# Side-chain swaps in an antibody Fv against metallopeptidase MepB

## The starting design

We start from an antibody Fv modelled against MepB, a metallopeptidase from Actinomycetes. It sits across a surface made mostly of loops and strands.

Target sequence: MRFRSFEQYAAAKDLNCHVAPEEQNSDYQSGIVEISEATWHIRTARTTPTKKGAFVAFWTRNDAGETVPFSPHNVRGGLLVFVEQDEHRGVFTFTAPHLERLGITSGSAAGKRGFRVYPSWCTGLNPQAAATQRAQAPAFSFY

Starting design: VH: QVQLVQSGAEVKKPGASVKVSCKASGYNFNKYELHWVRQAPGQGLEWMGYIIIKSGAAKYNEKFRGKATMTSDTSASTAYMELSSLRSDDTAVYYCARFDLNDFISDYWGQGTTVTVSS VL: DIVMTQSPSTLSASVGDRVTITCKASQDDDALEAWYQQKPGKAPKLLISDASNLESGVPSRFSGSGSGTEFTLTISSLQPDDFATYFCQQIDSDRWTFGQGTKLEIK

Computed backbone of the complex, before any changes:
């Protein structure tokens, strides 16, 4: 299933939504979906066995053809990041303002082409990762 | 079979320029970035920047801005890196490396091109 | 800019030894970490991606671990073929940063 994480989430939330595929970041189940009156980017982060959290690619191309972070103007409503680790399933619902506060979209910060997420079930984090987890926590929920 | 084959060794005098080529085969050249890395004799690896093959756009480590120029010829599946105003401390082995934007890994490297700058 | 500090710079060990090489990044990172092996006159070879993901064809005696700003490469039982220089790398968005290298010499 191309959008397995979103489809499981949509079923759990009784949502009837269609995902438009995104060419960029295709290995992360990338797409665009309309939920109610907002449009969201979706991604599924990948897990490494020995490193806490999960990594997700989130980049686009500008008019000059460069591979760049999203901006507040093209990130739409924001980004859903799905994480599945063992029996745990969670989603980060990052709004556009939240992405900017995290320095992921280009605005007051340079932005990032990829970043790591730390669901609430990740423990034993070093101080920097723990601070990131706290900053991300307002967006996080189980499904 | 993925391969990156670089041009041969170069000996140059200070003030000259050199253009190193990196010919790709065995994969879709347009879908990847190519990064350039140098290694001075007995030294570590130093990242120089990259070119996005599909667009021809390049981004440089600030240290090499104005020194290095990265280009590509998609019809020849070849990337180029030109160094201008050569100095003796530009003596190094120069590598091209493929970068996969989906996995964020650099899995294939060219064999390296030795550039020697001497009077 | 991120500075990668690799230790030790030179390591002498015997065949069969367990060896560990450490990298520290100067900043907290969302980035990916990798390890390379380089033999004299050869290009670097990717061993470990994403801190712990062993690349195809790399012997299982190699392993990687770490999080945040600190990560390690371990060779559980050193073999003669492992005599080489090892580099850590951090990829932060589009920028690459390498450690200075660890030369592993057989005692």
């Amino acid at each position: 299933m191309r959008f397995r994480s979103f489809e499981q989430y949509a079923a759990a939330k009784d949502l009837n939504c269609h995902v438009a595929p995104e060419e960029q970041n295709s290995d992360y189940q990338s797409g665009i979906v309309e939920i109610s009156e907002a449009t969201w980017h979706i991604r599924t982060a990948r897990t490494t066995p020995t490193k806490k959290g999960a990594f997700v690619a989130f980049w686009t191309r500008n008019d000059a053809g460069e591979t760049v972070p999203f901006s507040p103007h093209n990130v739409r409503g924001g980004l859903l990041v799905f994480v599945e680790q063992d029996e745990h399933r969670g989603v980060f619902t990052f709004t556009a303002p939240h992405l900017e506060r995290l320095g992921i979209t280009s605005g007051s910060a340079a932005g990032k082409r990829g970043f790591r997420v730390y669901p609430s079930w990740c423990t034993g984090l070093n101080p920097q990762a723990a601070a990131t987890q706290r900053a991300q926590a307002p967006a996080f929920s189980f499904y | 079979q993925v391969q990156l084959v670089q041009s041969g060794a170069e000996v140059k005098k200070p003030g000259a320029s050199v253009k190193v080529s990196c010919k790709a085969s065995g994969y879709n050249f347009n879908k990847y970035e190519l990064h350039w890395v140098r290694q001075a004799p007995g030294q570590g690896l130093e990242w120089m920047g990259y070119i996005i093959i599909k667009s021809g756009a390049a981004k440089y480590n600030e240290k090499f801005r104005g020194k290095a120029t990265m280009t590509s010829d998609t019809s020849a599946s070849t990337a180029y890196m030109e160094l201008s105003s050569l100095r003796s401390d530009d003596t190094a082995v120069y590598y091209c490396a493929r970068f996969d934007l989906n996995d964020f890994i650099s899995d294939y490297w060219g064999q390296g091109t030795t550039v020697t700058v001497s009077s | 800019d991120i500075v990668m500090t690799q230790s030790p710079s030179t390591l002498s060990a015997s065949v069969g030894d367990r060896v560990t090489i450490t990298c520290k990044a100067s900043q907290d990172d969302d980035a990916l970490e990798a390890w390379y092996q380089q033999k004299p006159g050869k290009a670097p070879k990717l061993l470990i991606s994403d801190a712990s993901n062993l690349e195809s064809g790399v012997p299982s005696r190699f392993s990687g671990s770490g999080s945040g700003t600190e990560f390690t490469l371990t060779i559980s039982s050193l073999q003669p073929d492992d005599f080489a220089t090892y580099f850590c790398q951090q990829i932060d968005s589009d920028r690459w940063t390498f450690g200075q290298g660890t030369k592993l010499e057989i005692k």

Every statement about binding here comes from a predicted interface, so structures and outcomes alike are computed, not measured. Numbering is sequential along each chain, and binder residues are labelled heavy or light.

Heavy CDR-H3 lays L101 against target W59 and T67, with heavy F104 nearby, while CDR-H2 covers target G65 to T67. The light chain brings acidic groups to basic ones: light D30 pairs with target K112, light E33 with target K51, and light D50 with target R46 and R116. Each trial makes one swap in the incumbent, the best design so far.

## Trial 1: heavy F104->I

Computationally, the binder carrying heavy F104->I binds less well than the starting design. This CDR-H3 phenylalanine rests against target F55, A57, W59 and R113. With isoleucine, no reliable pose emerges, so there are no new contacts to inspect. A branched aliphatic group probably cannot replace the broad ring, and phenylalanine stays.

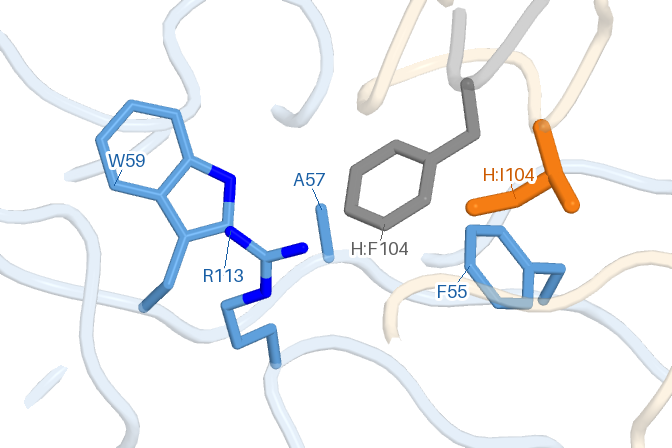
Heavy F104->I, with the old side chain in gray, the new one in orange, and target F55, A57, W59 and R113 in blue. Here and below, any dashes link polar atoms that lie close in one sampled model; the discussion ignores those that don't recur across predictions.

## Trial 2: light D94->F

The binder bearing light D94->F is predicted to stick to the target better than the incumbent. In CDR-L3, the aspartate lies against target R113 without forming a salt bridge, whereas the phenylalanine reaches target P69. Aromatic rings pack well on proline, which may explain the gain. Elsewhere, hydrogen bonds form to target D27 and T48, while target R46 loses a hydrogen bond and a salt bridge. The swap is carried forward.

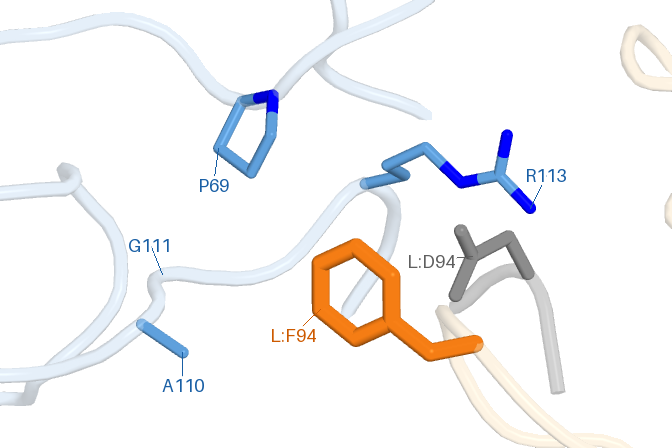
Light D94->F beside target P69, A110, G111 and R113.

## Trial 3: heavy F104->L

Predicted binding after heavy F104->L deteriorates sharply. The incumbent's ring contacts target F55 and R113, but the leucine variant cannot be placed with confidence. Leucine and isoleucine are both hydrophobic, so the position seems to need something more, perhaps a flat aromatic face. The incumbent stands.

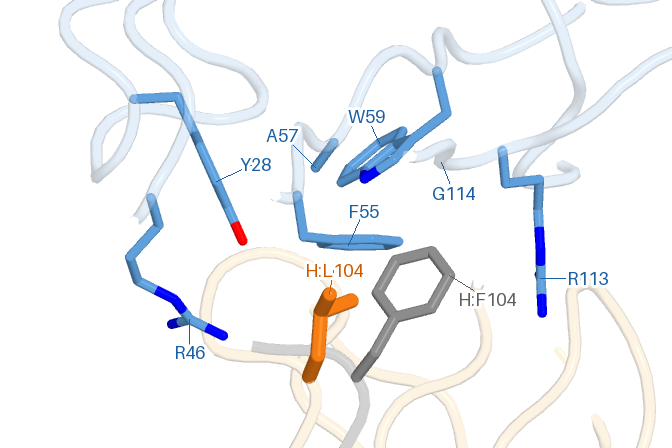
Heavy F104->L among target residues including F55, W59 and R113.

## Trial 4: heavy K54->Q

In the calculation, the binder carrying heavy K54->Q binds comparably to the incumbent. The CDR-H2 lysine puts a positive charge near target R61, and neutral glutamine replaces that pairing with a hydrogen bond. Several light-chain contacts shift too. The local chemistry looks more comfortable but brings no clear benefit, so lysine remains.

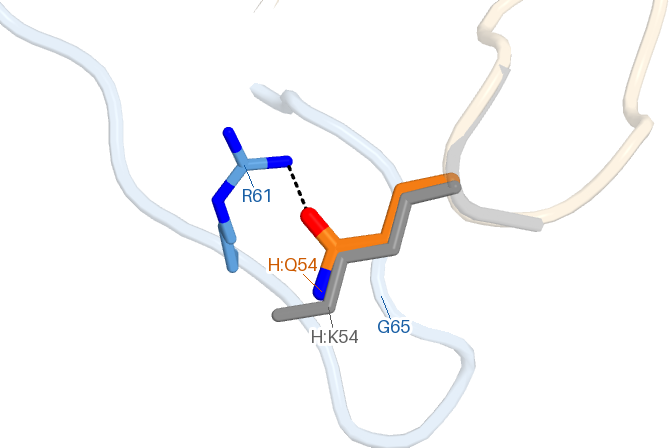
Heavy K54->Q near target R61 and G65.

## Trial 5: light D28->S

The binder bearing light D28->S is expected to hold the target about as well as the incumbent. The CDR-L1 aspartate lies against target Q128 and hydrogen-bonds to it through its own backbone. Serine only grazes target N126 and Q128, which suggests that the original contact contributes little. The swap is not kept.

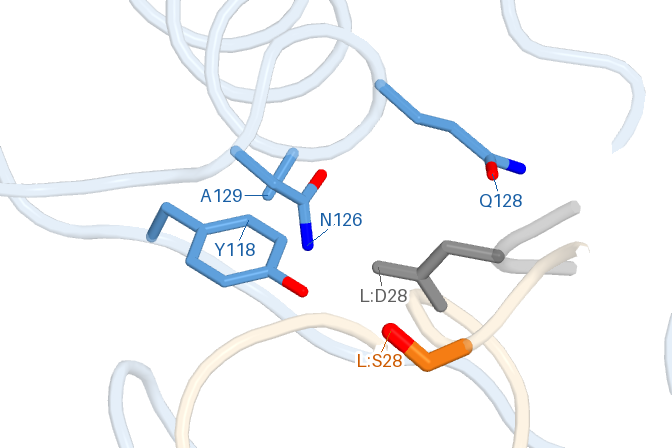
Light D28->S with target Y118, N126, Q128 and A129.

## Trial 6: light F94->T

Modelled binding after light F94->T weakens. The ring's contact with target P69 disappears, and threonine finds no lasting partner. Among other shifts, light D50 loses its salt bridge to target R116. Both threonine and aspartate trail phenylalanine here, plausibly because short polar side chains cannot cover the proline. Light F94 stays.

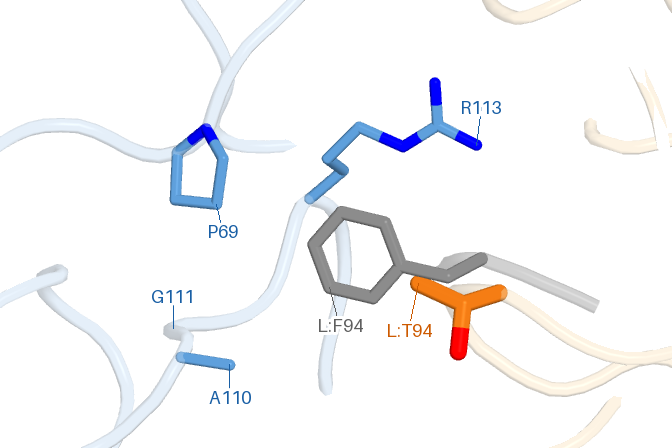
Light F94->T beside target P69, A110, G111 and R113.

## Trial 7: light S93->G

Computationally, the binder carrying light S93->G compares very unfavorably with the incumbent. This CDR-L3 serine nestles against target K112 and R113, with hydrogen bonds involving both its own backbone and that of R113. Glycine keeps a backbone hydrogen bond but loses the rest. The lost contacts and a more flexible loop may together account for the large drop. Serine is retained.

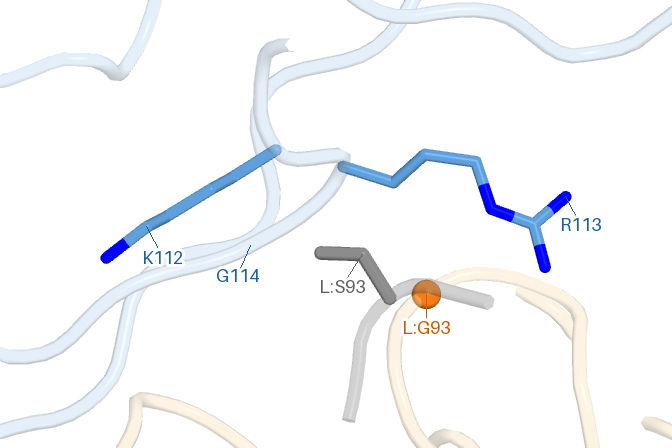
Light S93->G against target K112, R113 and G114.

## Trial 8: light S52->K

The binder bearing light S52->K is predicted to stick about as well as the incumbent. In CDR-L2, serine touches and hydrogen-bonds to target T50, whereas lysine merely brushes target R46. Across the interface, contacts appear at target G65 and K112 and fade at target D27. These changes may offset one another, and the incumbent is unchanged.

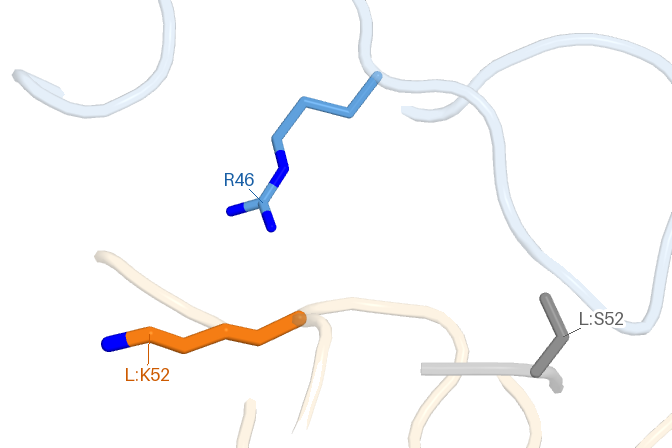
Light S52->K near target R46, with the old binder laid onto the new pose.

## Trial 9: light L32->W

Computed binding after light L32->W declines. Both side chains at this CDR-L1 position rest on target F55, and the heavy chain even gains contacts, so the contacts do not explain the loss. The bulky indole may simply fit the space less well. Leucine stays.

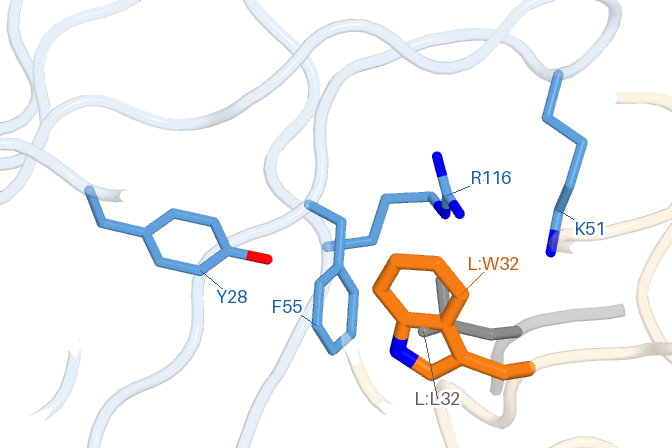
Light L32->W among target Y28, K51, F55 and R116.

## Trial 10: heavy F99->Y

In the model, the binder carrying heavy F99->Y binds less well than the incumbent. This CDR-H3 phenylalanine only skims target R113, and tyrosine makes no consistent target contact. Among other changes, light D50 loses its hydrogen bond to target T48. The added hydroxyl may act indirectly, though the cause is unclear. The swap is dropped.

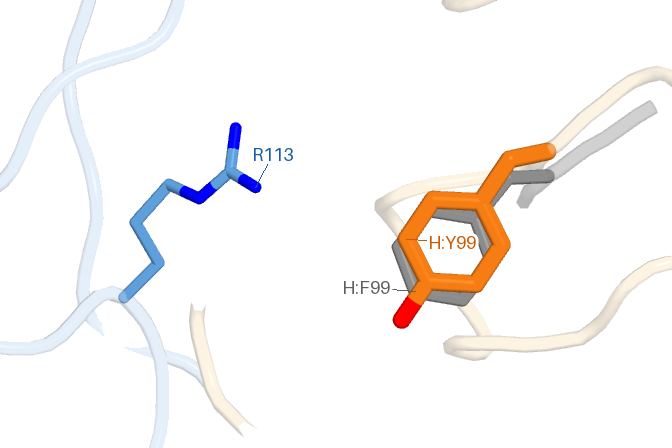
Heavy F99->Y near target R113.

## Trial 11: heavy I52->D

The binder bearing heavy I52->D is expected to grip the target better than the incumbent. The CDR-H2 isoleucine simply leans on target E66. Aspartate keeps that contact and adds a salt bridge to target R61 and a hydrogen bond to the backbone of target T67. Its carboxylate engages polar partners that a hydrocarbon cannot, the likely source of the gain. This design, which also carries light F94, becomes the incumbent.

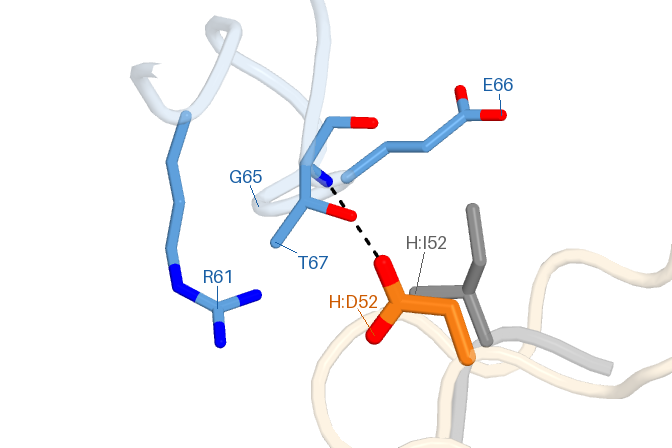
Heavy I52->D with target R61, G65, E66 and T67.

## Trial 12: heavy A57->F

Predicted binding after heavy A57->F falls steeply. Alanine and phenylalanine both touch target E66, so the contacts offer no explanation. One possibility is that a large ring crowds CDR-H2 against the glutamate, where a methyl group fits easily. Alanine remains.

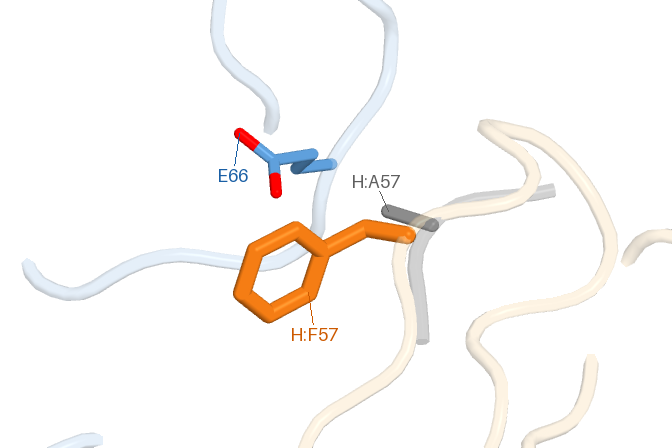
Heavy A57->F beside target E66.

## Trial 13: heavy K31->L

Computationally, the binder carrying heavy K31->L compares favorably with the incumbent. The CDR-H1 lysine has no stable partner on the target, and leucine makes only glancing contact with target R61. Farther away, target K51 gains a salt bridge from light D50 and a contact with light S67 in the framework. The benefit may come from these shifts or from removing a positive charge near an arginine. The swap is carried forward.

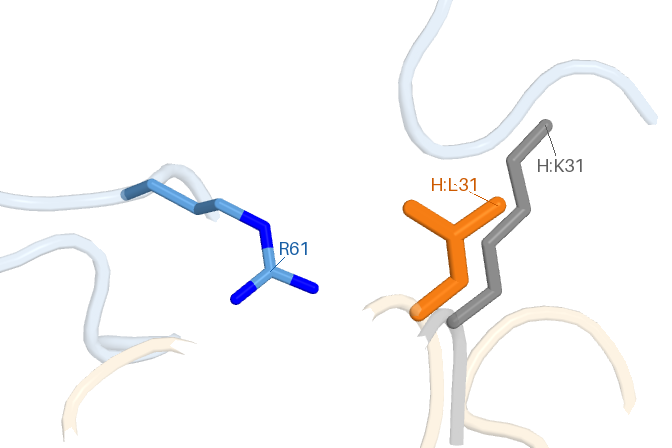
Heavy K31->L near target R61.

## Trial 14: light D50->Y

The binder bearing light D50->Y is predicted to stick less well than the incumbent. This CDR-L2 aspartate now forms salt bridges with target R46, K51 and R116, plus a hydrogen bond to target T48. Tyrosine lies against target R46 and T48 and hydrogen-bonds to the arginine, but it has no charge to offer this basic cluster. That probably explains the loss, and aspartate stays.

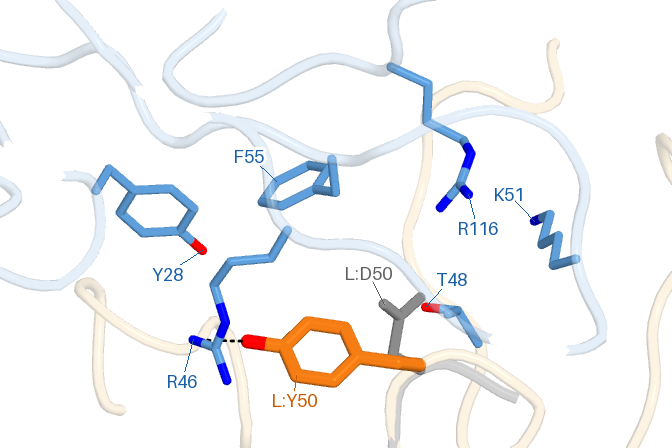
Light D50->Y among target residues including R46, T48, K51 and R116.

## Trial 15: light S52->H

Modelled binding after light S52->H deteriorates. In the incumbent, serine hydrogen-bonds to the backbone of target P49. Histidine spreads over target T48, P49 and T50 and hydrogen-bonds to T50. However, the salt bridge from heavy D103 to target R46 is lost, as are hydrogen bonds from heavy E33 to target T67 and light D50 to target T48. Those losses may outweigh the local gain, and serine is kept.

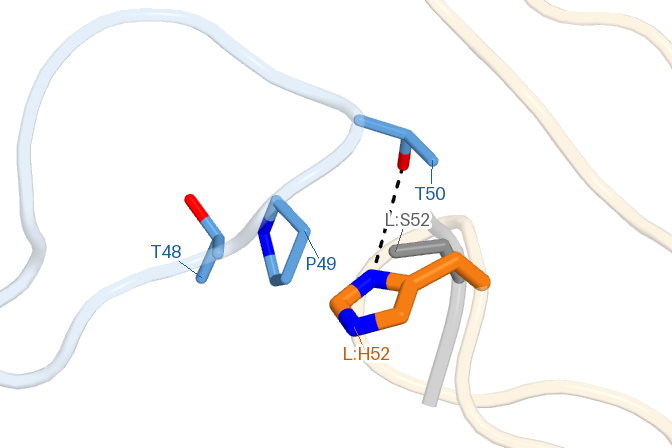
Light S52->H against target T48, P49 and T50.

## The best design

The best design of the series carries light D94->F / heavy I52->D / heavy K31->L. Its predicted binding is far better than that of the start, and its interface is modelled with confidence.

Final design: VH: QVQLVQSGAEVKKPGASVKVSCKASGYNFNLYELHWVRQAPGQGLEWMGYIDIKSGAAKYNEKFRGKATMTSDTSASTAYMELSSLRSDDTAVYYCARFDLNDFISDYWGQGTTVTVSS VL: DIVMTQSPSTLSASVGDRVTITCKASQDDDALEAWYQQKPGKAPKLLISDASNLESGVPSRFSGSGSGTEFTLTISSLQPDDFATYFCQQIDSFRWTFGQGTKLEIK

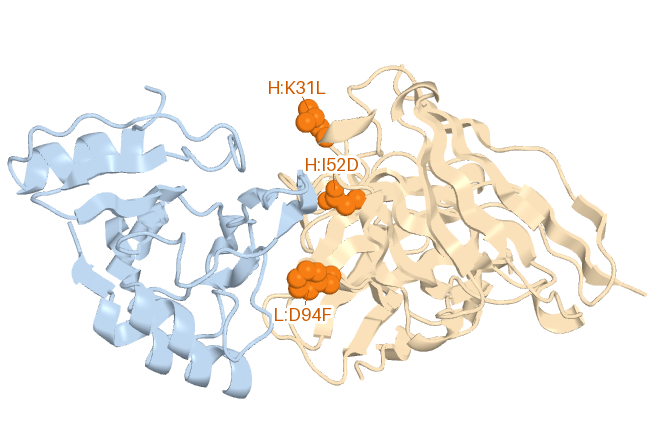
The whole complex, with the target in pale blue, the binder in pale orange, and light F94, heavy D52 and heavy L31 as orange spheres.

## What MepB wants from a binder

The predictions favor a close fit around target R113: an aromatic ring at heavy 104 that also meets target F55, serine at light 93 for packing and hydrogen bonds, and phenylalanine at light 94 to reach target P69. They also favor aspartate at light 50, facing target R46, K51 and R116, and at heavy 52, facing target R61. At heavy 31, leucine is preferred to lysine.

The swaps to avoid, by the same predictions, are aliphatic replacements at heavy 104, glycine at light 93, short polar groups at light 94 and tyrosine at light 50. Larger residues also fare worse at heavy 57 (phenylalanine), light 32 (tryptophan) and heavy 99 (tyrosine). Heavy 54 tolerates glutamine and light 28 tolerates serine. Light 52 accepts lysine but not histidine, even though histidine touches more of the target, so any added contact should be weighed against what the rest of the interface gives up.